Researcher: The surface this binder covers is a patch of acidic side chains, loops and strand edges on a Knr4/Smi1-like domain-containing protein from Gammaproteobacteria.

Target: MAILTGAGLGQTDIDLLAKNFAVTFPDDYRDFLAKYNGLRVESPDYCDLPFDRVDNGYVSFDALFGHDVSNENYDISVMNDELLDELSFVENAVIIGIDPGDNGYVLITEGEQSGVYYWDRSCLHVDDAKQDYDIAGDEDSQHLYLLAGTFQQFFDILSGLTIQKGMSVSQGL

Starting 68-residue minibinder: SRREIRPRFRRALLAARNLVARGEDEGEIEMDDDDVVGTYYREGDLLHFHVFIRDGDFWFDREVTLRV

Predicted complex (target, then binder):
């Protein structure tokens, strides 16, 4: 069993969640919340997303968060209450996921910088020869790297490496 | 408290990574008067890590697999 999901949300719950973050969710992310409401690659399986703008050529993936899920490590409200203040220099940001080392996947919901970003919160890439980040973090550290221009583009990559490769999907996040 | 879980997780993961780097391919992590207890093992270039962190009467657990 390789993939755990939450219980898909109704539109009223999605609206309330967006209101609590003071953002407008793009339709593709709303569709993800309605269908999956979170997605975790369960150990001992793992997922590395190919990404050639870091020296390693990949970023690791643990989970996309869900609303009202039983494991608080993967609850969107709990994790944003804990970490979103660290991204106060970015408008319209929601932390939507995490890697195994507490780096983030960040959705910027609208504007010229909209998209899904990898947030190098633990400074894994500070010493990379490449410094191809897109948004500088505070004090020139913990930078954000654009992974995809839309959530759907990001999710196509993720699902192509997981669900579409035949990993089993079950509810239980 | 919830604020202590994430720093404890990171310290425990770092300890496991350091043990693997020293050639210890499997073992246990015990920290903070056994408020943090974990196991790890390496499989090729992957580290499998599972840790339990005490929060009052409950244990939060997290299990990750990552490349080392």

Modeller: The binder meets it mainly with its first helix and fourth strand. All structures and binding changes here are computed, not measured.

Researcher: The binder's helical R6 touches the target's M79 and forms salt bridges with E82 and D102. How does binding shift with R6->G?

Modeller: It shows no real predicted shift, so R6 stays. Glycine hardly reaches either acid, but the binder's R10 now pairs with both, which may compensate.

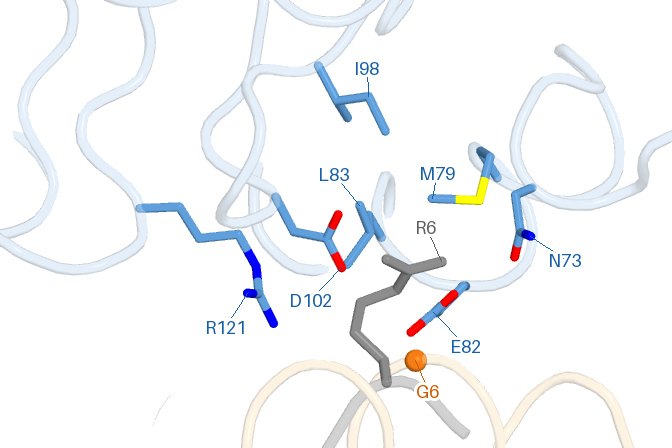
R6->G near the target's M79, E82 and D102, with the old side chain gray, the new one orange and target residues blue. Dashes in these pictures mark polar contacts in a single prediction; some don't hold up in repeat predictions, and the text doesn't count them.

Researcher: The binder's helical F9 rests against the target's D102. Its strand residue R62 pairs with the target's D62 and D102 and hydrogen-bonds to the D99 backbone. Should I prioritize F9->H with R62->T?

Modeller: No, predicted binding falls sharply. H9 only grazes the target's P100, and T62 its N73. Losing arginine's charge and reach may matter, but the changes aren't separated here.

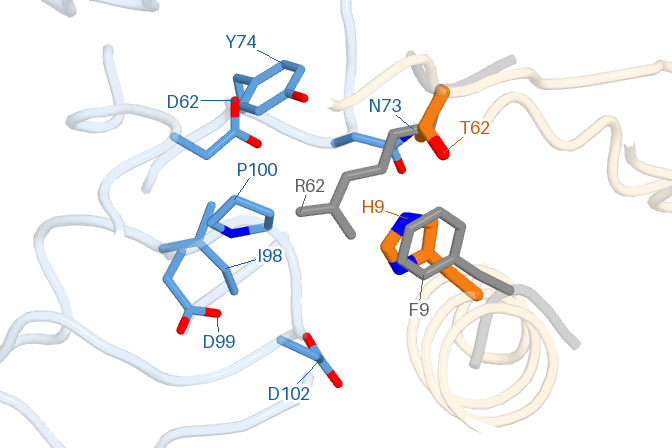
F9->H and R62->T near the target's D62, N73, P100 and D102.

Researcher: Briefly, what does F9->Y with V64->F do? The binder's F9 contacts the target's D102, and V64, on the fourth strand, lies against P100.

Modeller: It erodes predicted binding. Y9 hydrogen-bonds to the target's N73 and F64 still meets P100, but the binder's T65 loses its backbone hydrogen bond to the target's S43. The larger ring may displace the strand, though either change could be responsible.

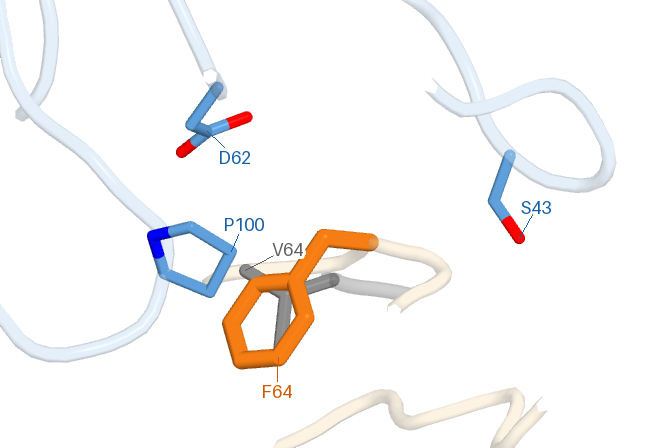
V64->F near the target's S43, D62 and P100.

Researcher: Characterise R62->H alone, replacing the arginine that reaches the target's D62, D99 and D102.

Modeller: Greatly impaired binding, in the prediction. H62 settles against the target's N73 and Y74, without the salt bridges, and T65 loses its backbone bond. Histidine, shorter and mostly neutral, seems a poor substitute in this acidic site.

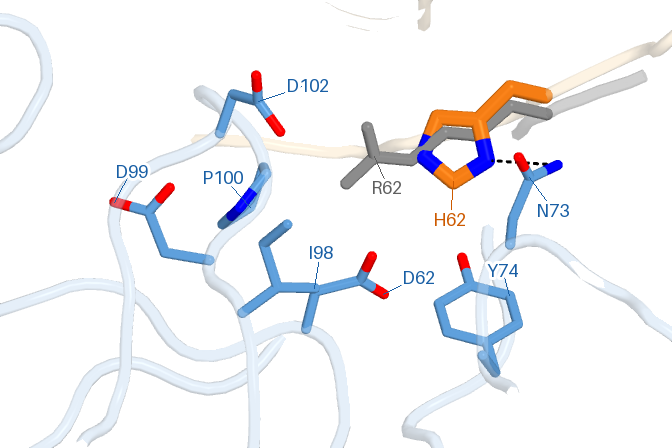
R62->H near the target's D62, N73, Y74 and D102.

Researcher: Is R62->H with R67->K likely to hurt? Besides R62's acid contacts, this involves the binder's R67, which pairs with the target's D48 and leans on Y58.

Modeller: Yes, it likely hurts badly. The mutant has no reliable modelled placement, so its contacts can't be read. R62->H is already costly alone, leaving lysine's effect unclear.

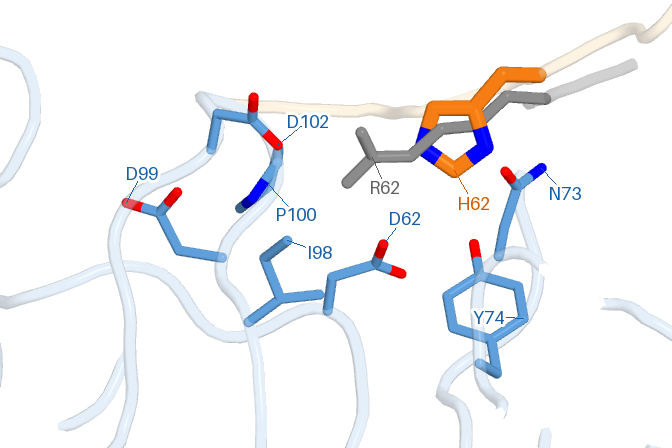
R62->H near the target's D62, D99 and D102.

Researcher: The binder's L66, on the fourth strand, contacts the target's P100. Would L66->V improve on the best design so far?

Modeller: No, it is a large predicted setback. V66 still touches P100, but T65's backbone bond to the target's S43 disappears. Leucine's longer shape may seat the strand better, though the contacts hardly explain so large a drop.

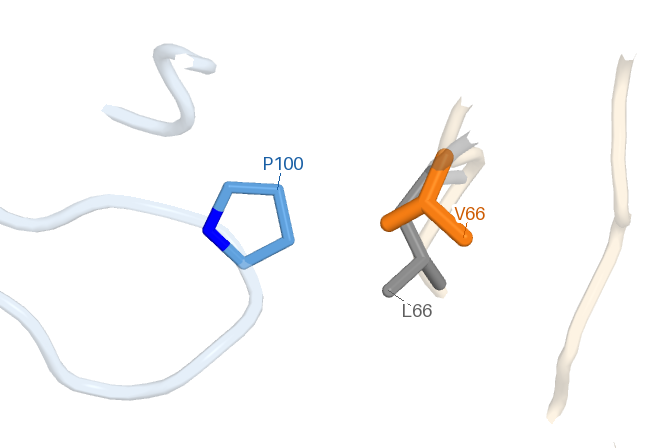
L66->V beside the target's P100.

Researcher: How does binding shift with R6->I, replacing the arginine against the target's M79, E82 and D102?

Modeller: Downward, as modelled. I6 touches the target's L83 and D102 without salt bridges, and T65's backbone bond goes. Since glycine is tolerated, lost charge alone can't explain this; a branched, greasy group may sit badly beside the acids.

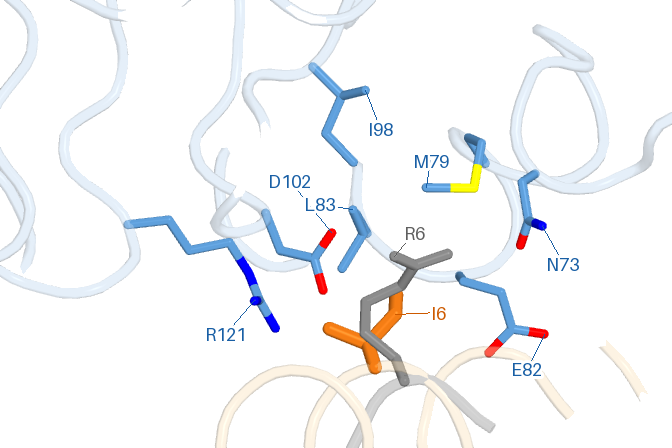
R6->I near the target's E82, L83 and D102.

Researcher: The binder's helical R2 touches the target's V78 and pairs with E82, while L46, on the third strand, meets the target's Y46. Should I prioritize R2->E with L46->F?

Modeller: No, expected binding drops steeply, and no dependable bound arrangement emerges. Glutamate could repel E82, or phenylalanine could crowd Y46; neither is isolated.

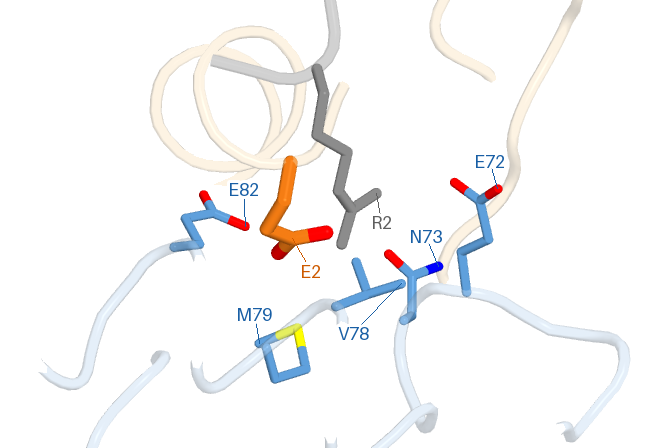
R2->E laid onto the earlier design's pose, near the target's E72, V78 and E82.

Researcher: The binder's T65 hydrogen-bonds to the target's S43 through both backbone and side chain, and touches Y46. What does T65->V do?

Modeller: It weakens predicted binding. V65 nestles against the target's S43, P44 and Y46, but the hydrogen bonds vanish. Valine is about threonine's size, so the missing hydroxyl is the likely cause.

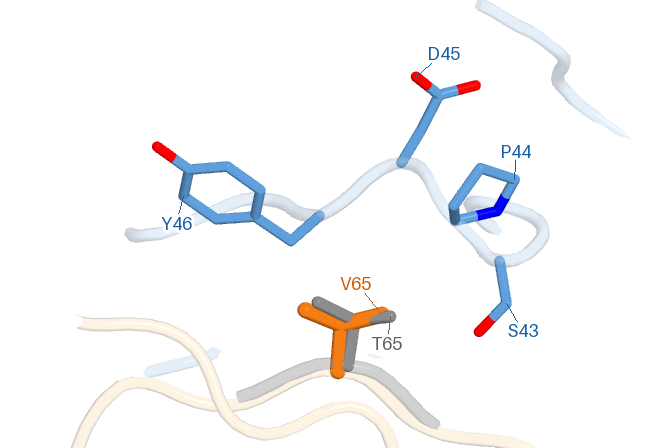
T65->V near the target's S43, P44 and Y46.

Researcher: Characterise L66->H, replacing the leucine against the target's P100.

Modeller: Impaired binding is predicted. H66 keeps that contact, but T65 loses its backbone bond and R6 its salt bridge to the target's D102. With valine also faring poorly, leucine's particular nonpolar shape seems to matter.

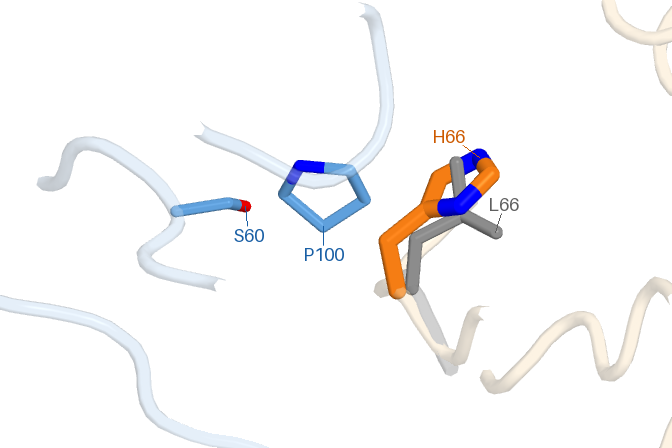
L66->H near the target's S60 and P100.

Researcher: Is F9->Y alone likely to hurt, given that the binder's F9 rests on the target's D102?

Modeller: No, it is predicted to help, and this becomes the best design so far. Y9 keeps the D102 contact and hydrogen-bonds to the target's P100 backbone, while R67 gains a hydrogen bond to the target's Y46. The added hydroxyl plausibly anchors the helix. This also points to V64->F as the liability in the earlier pair.

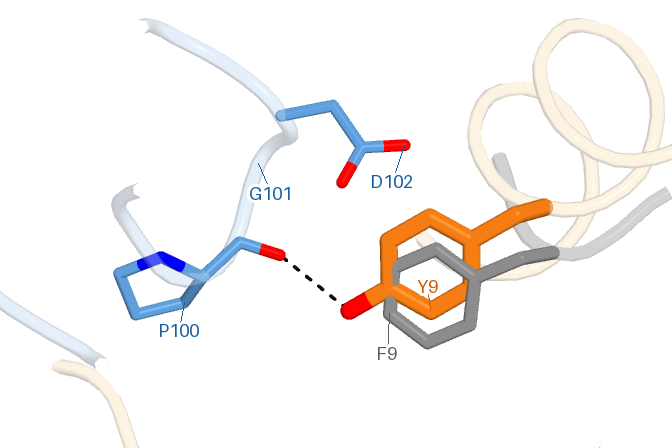
F9->Y near the target's P100, G101 and D102.

Researcher: With Y9 carried forward, would R62->P be an improvement? The arginine still engages the target's D62, D99 and D102.

Modeller: No, it is a lateral move in the prediction, and R62 stays. P62 only brushes the target's Y74, and D61 loses its backbone bond to the target's N73. However, the binder's R2 and R6 gain hydrogen bonds to N73, which may compensate. So R62's salt bridges aren't indispensable, at least with Y9 present, and their loss may not fully explain histidine's cost.

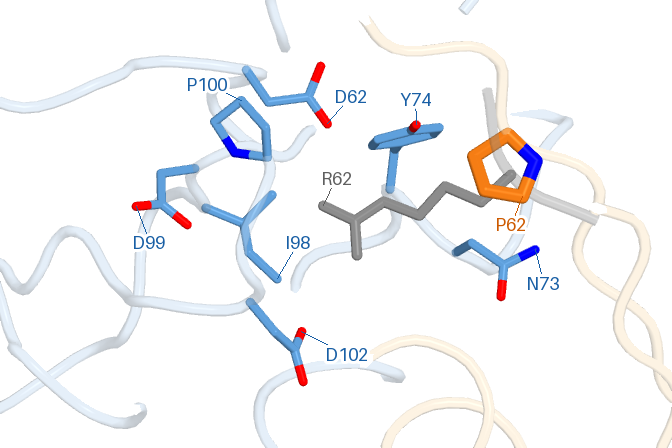
R62->P near the target's D62, Y74 and D102.

Researcher: How does binding shift with R62->E plus T65->V? The binder's R62 pairs with the target's D62 and D102, while T65 bonds to S43 and touches P44 and Y46.

Modeller: Far downward, as computed. E62 pairs with the target's R40 and hydrogen-bonds to N73 and Y74, but sits near the like-charged D62. V65 again lacks the bonds to S43. Repulsion may add to valine's earlier cost, though glutamate isn't isolated.

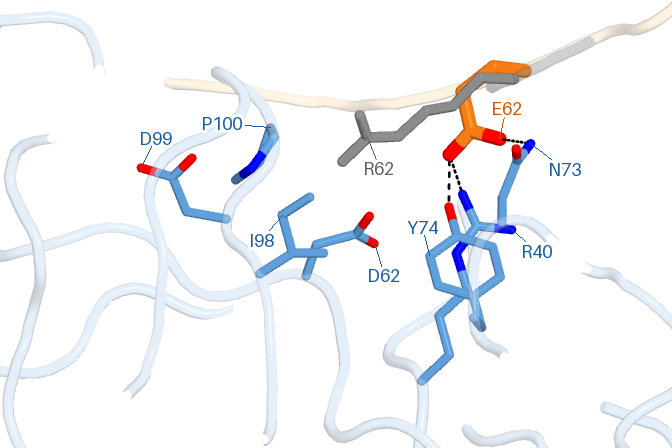
R62->E near the target's R40, D62, N73 and Y74.

Researcher: The binder's helical L13 just skims the target's P100 and G101, and R67 engages Y46, D48 and Y58. Should I prioritize L13->V with R67->W?

Modeller: No, predicted binding falls heavily, with no trustworthy placement on the target. Tryptophan can't form the D48 salt bridge, and valine might unsettle the helix, but the blame can't be assigned.

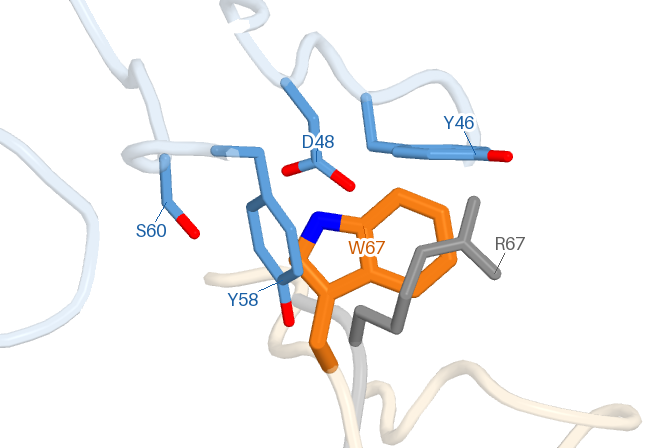
R67->W laid onto the earlier design's pose, near the target's Y46, D48 and Y58.

Researcher: The binder's V36, in a loop, and G38, on the second strand, make no lasting target contact. Briefly, what does V36->P with G38->A do?

Modeller: It boosts predicted binding, and both changes are kept. Neither new residue steadily touches the target. Elsewhere, the binder's R2 trades its E82 salt bridge for contact with the target's E72, R3 meets E82, R6 bonds to N73, and R67 loses its bond to Y46. Proline and alanine restrict backbone motion and may steady the fold, but the contacts don't establish that, and neither change earns individual credit.

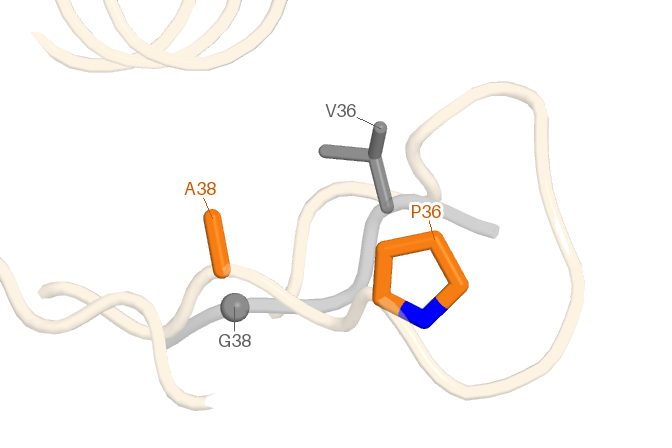
V36->P and G38->A, with no target residue close enough to draw.

Researcher: Which design is best overall?

Modeller: The one carrying F9->Y, V36->P and G38->A. It is predicted to bind far better than the start, with a confidently modelled interface.

Final sequence: SRREIRPRYRRALLAARNLVARGEDEGEIEMDDDDPVATYYREGDLLHFHVFIRDGDFWFDREVTLRV

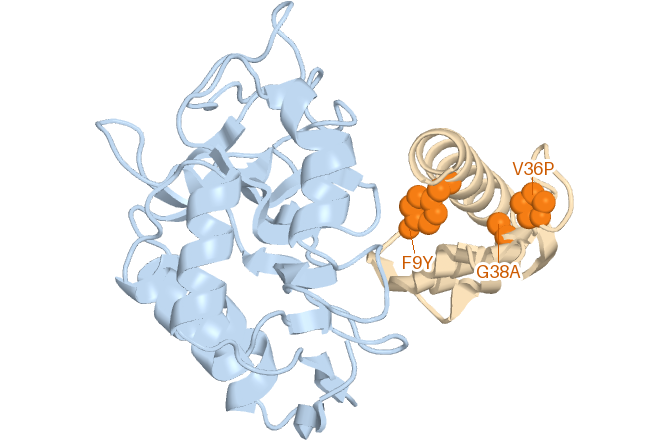
The final complex, with the target pale blue, the binder pale orange and side chains differing from the start as orange spheres.

Researcher: What does this target want from a binder?

Modeller: The predictions favor a basic helix facing the target's E72, E82 and D102, with tyrosine at binder position 9 to bond to the P100 backbone. They also favor a strand whose backbone bonds to the target's R40, N71 and N73. Along it, they prefer threonine at 65 for the target's S43, and leucine at 66 and probably a compact valine at 64 against P100.

The binder's R62 suits the target's D62 and D102, although proline is tolerated there, as glycine is at 6. R2 and R67 also pair with acids, but are only changed alongside other residues, so their importance is less certain. Away from the interface, P36 and A38 are favored together.

The predictions discourage isoleucine at binder position 6, histidine at 62, valine at 65, and valine or histidine at 66. More tentatively, they argue against a bulky ring at 64 and against negative charges facing the target's acids.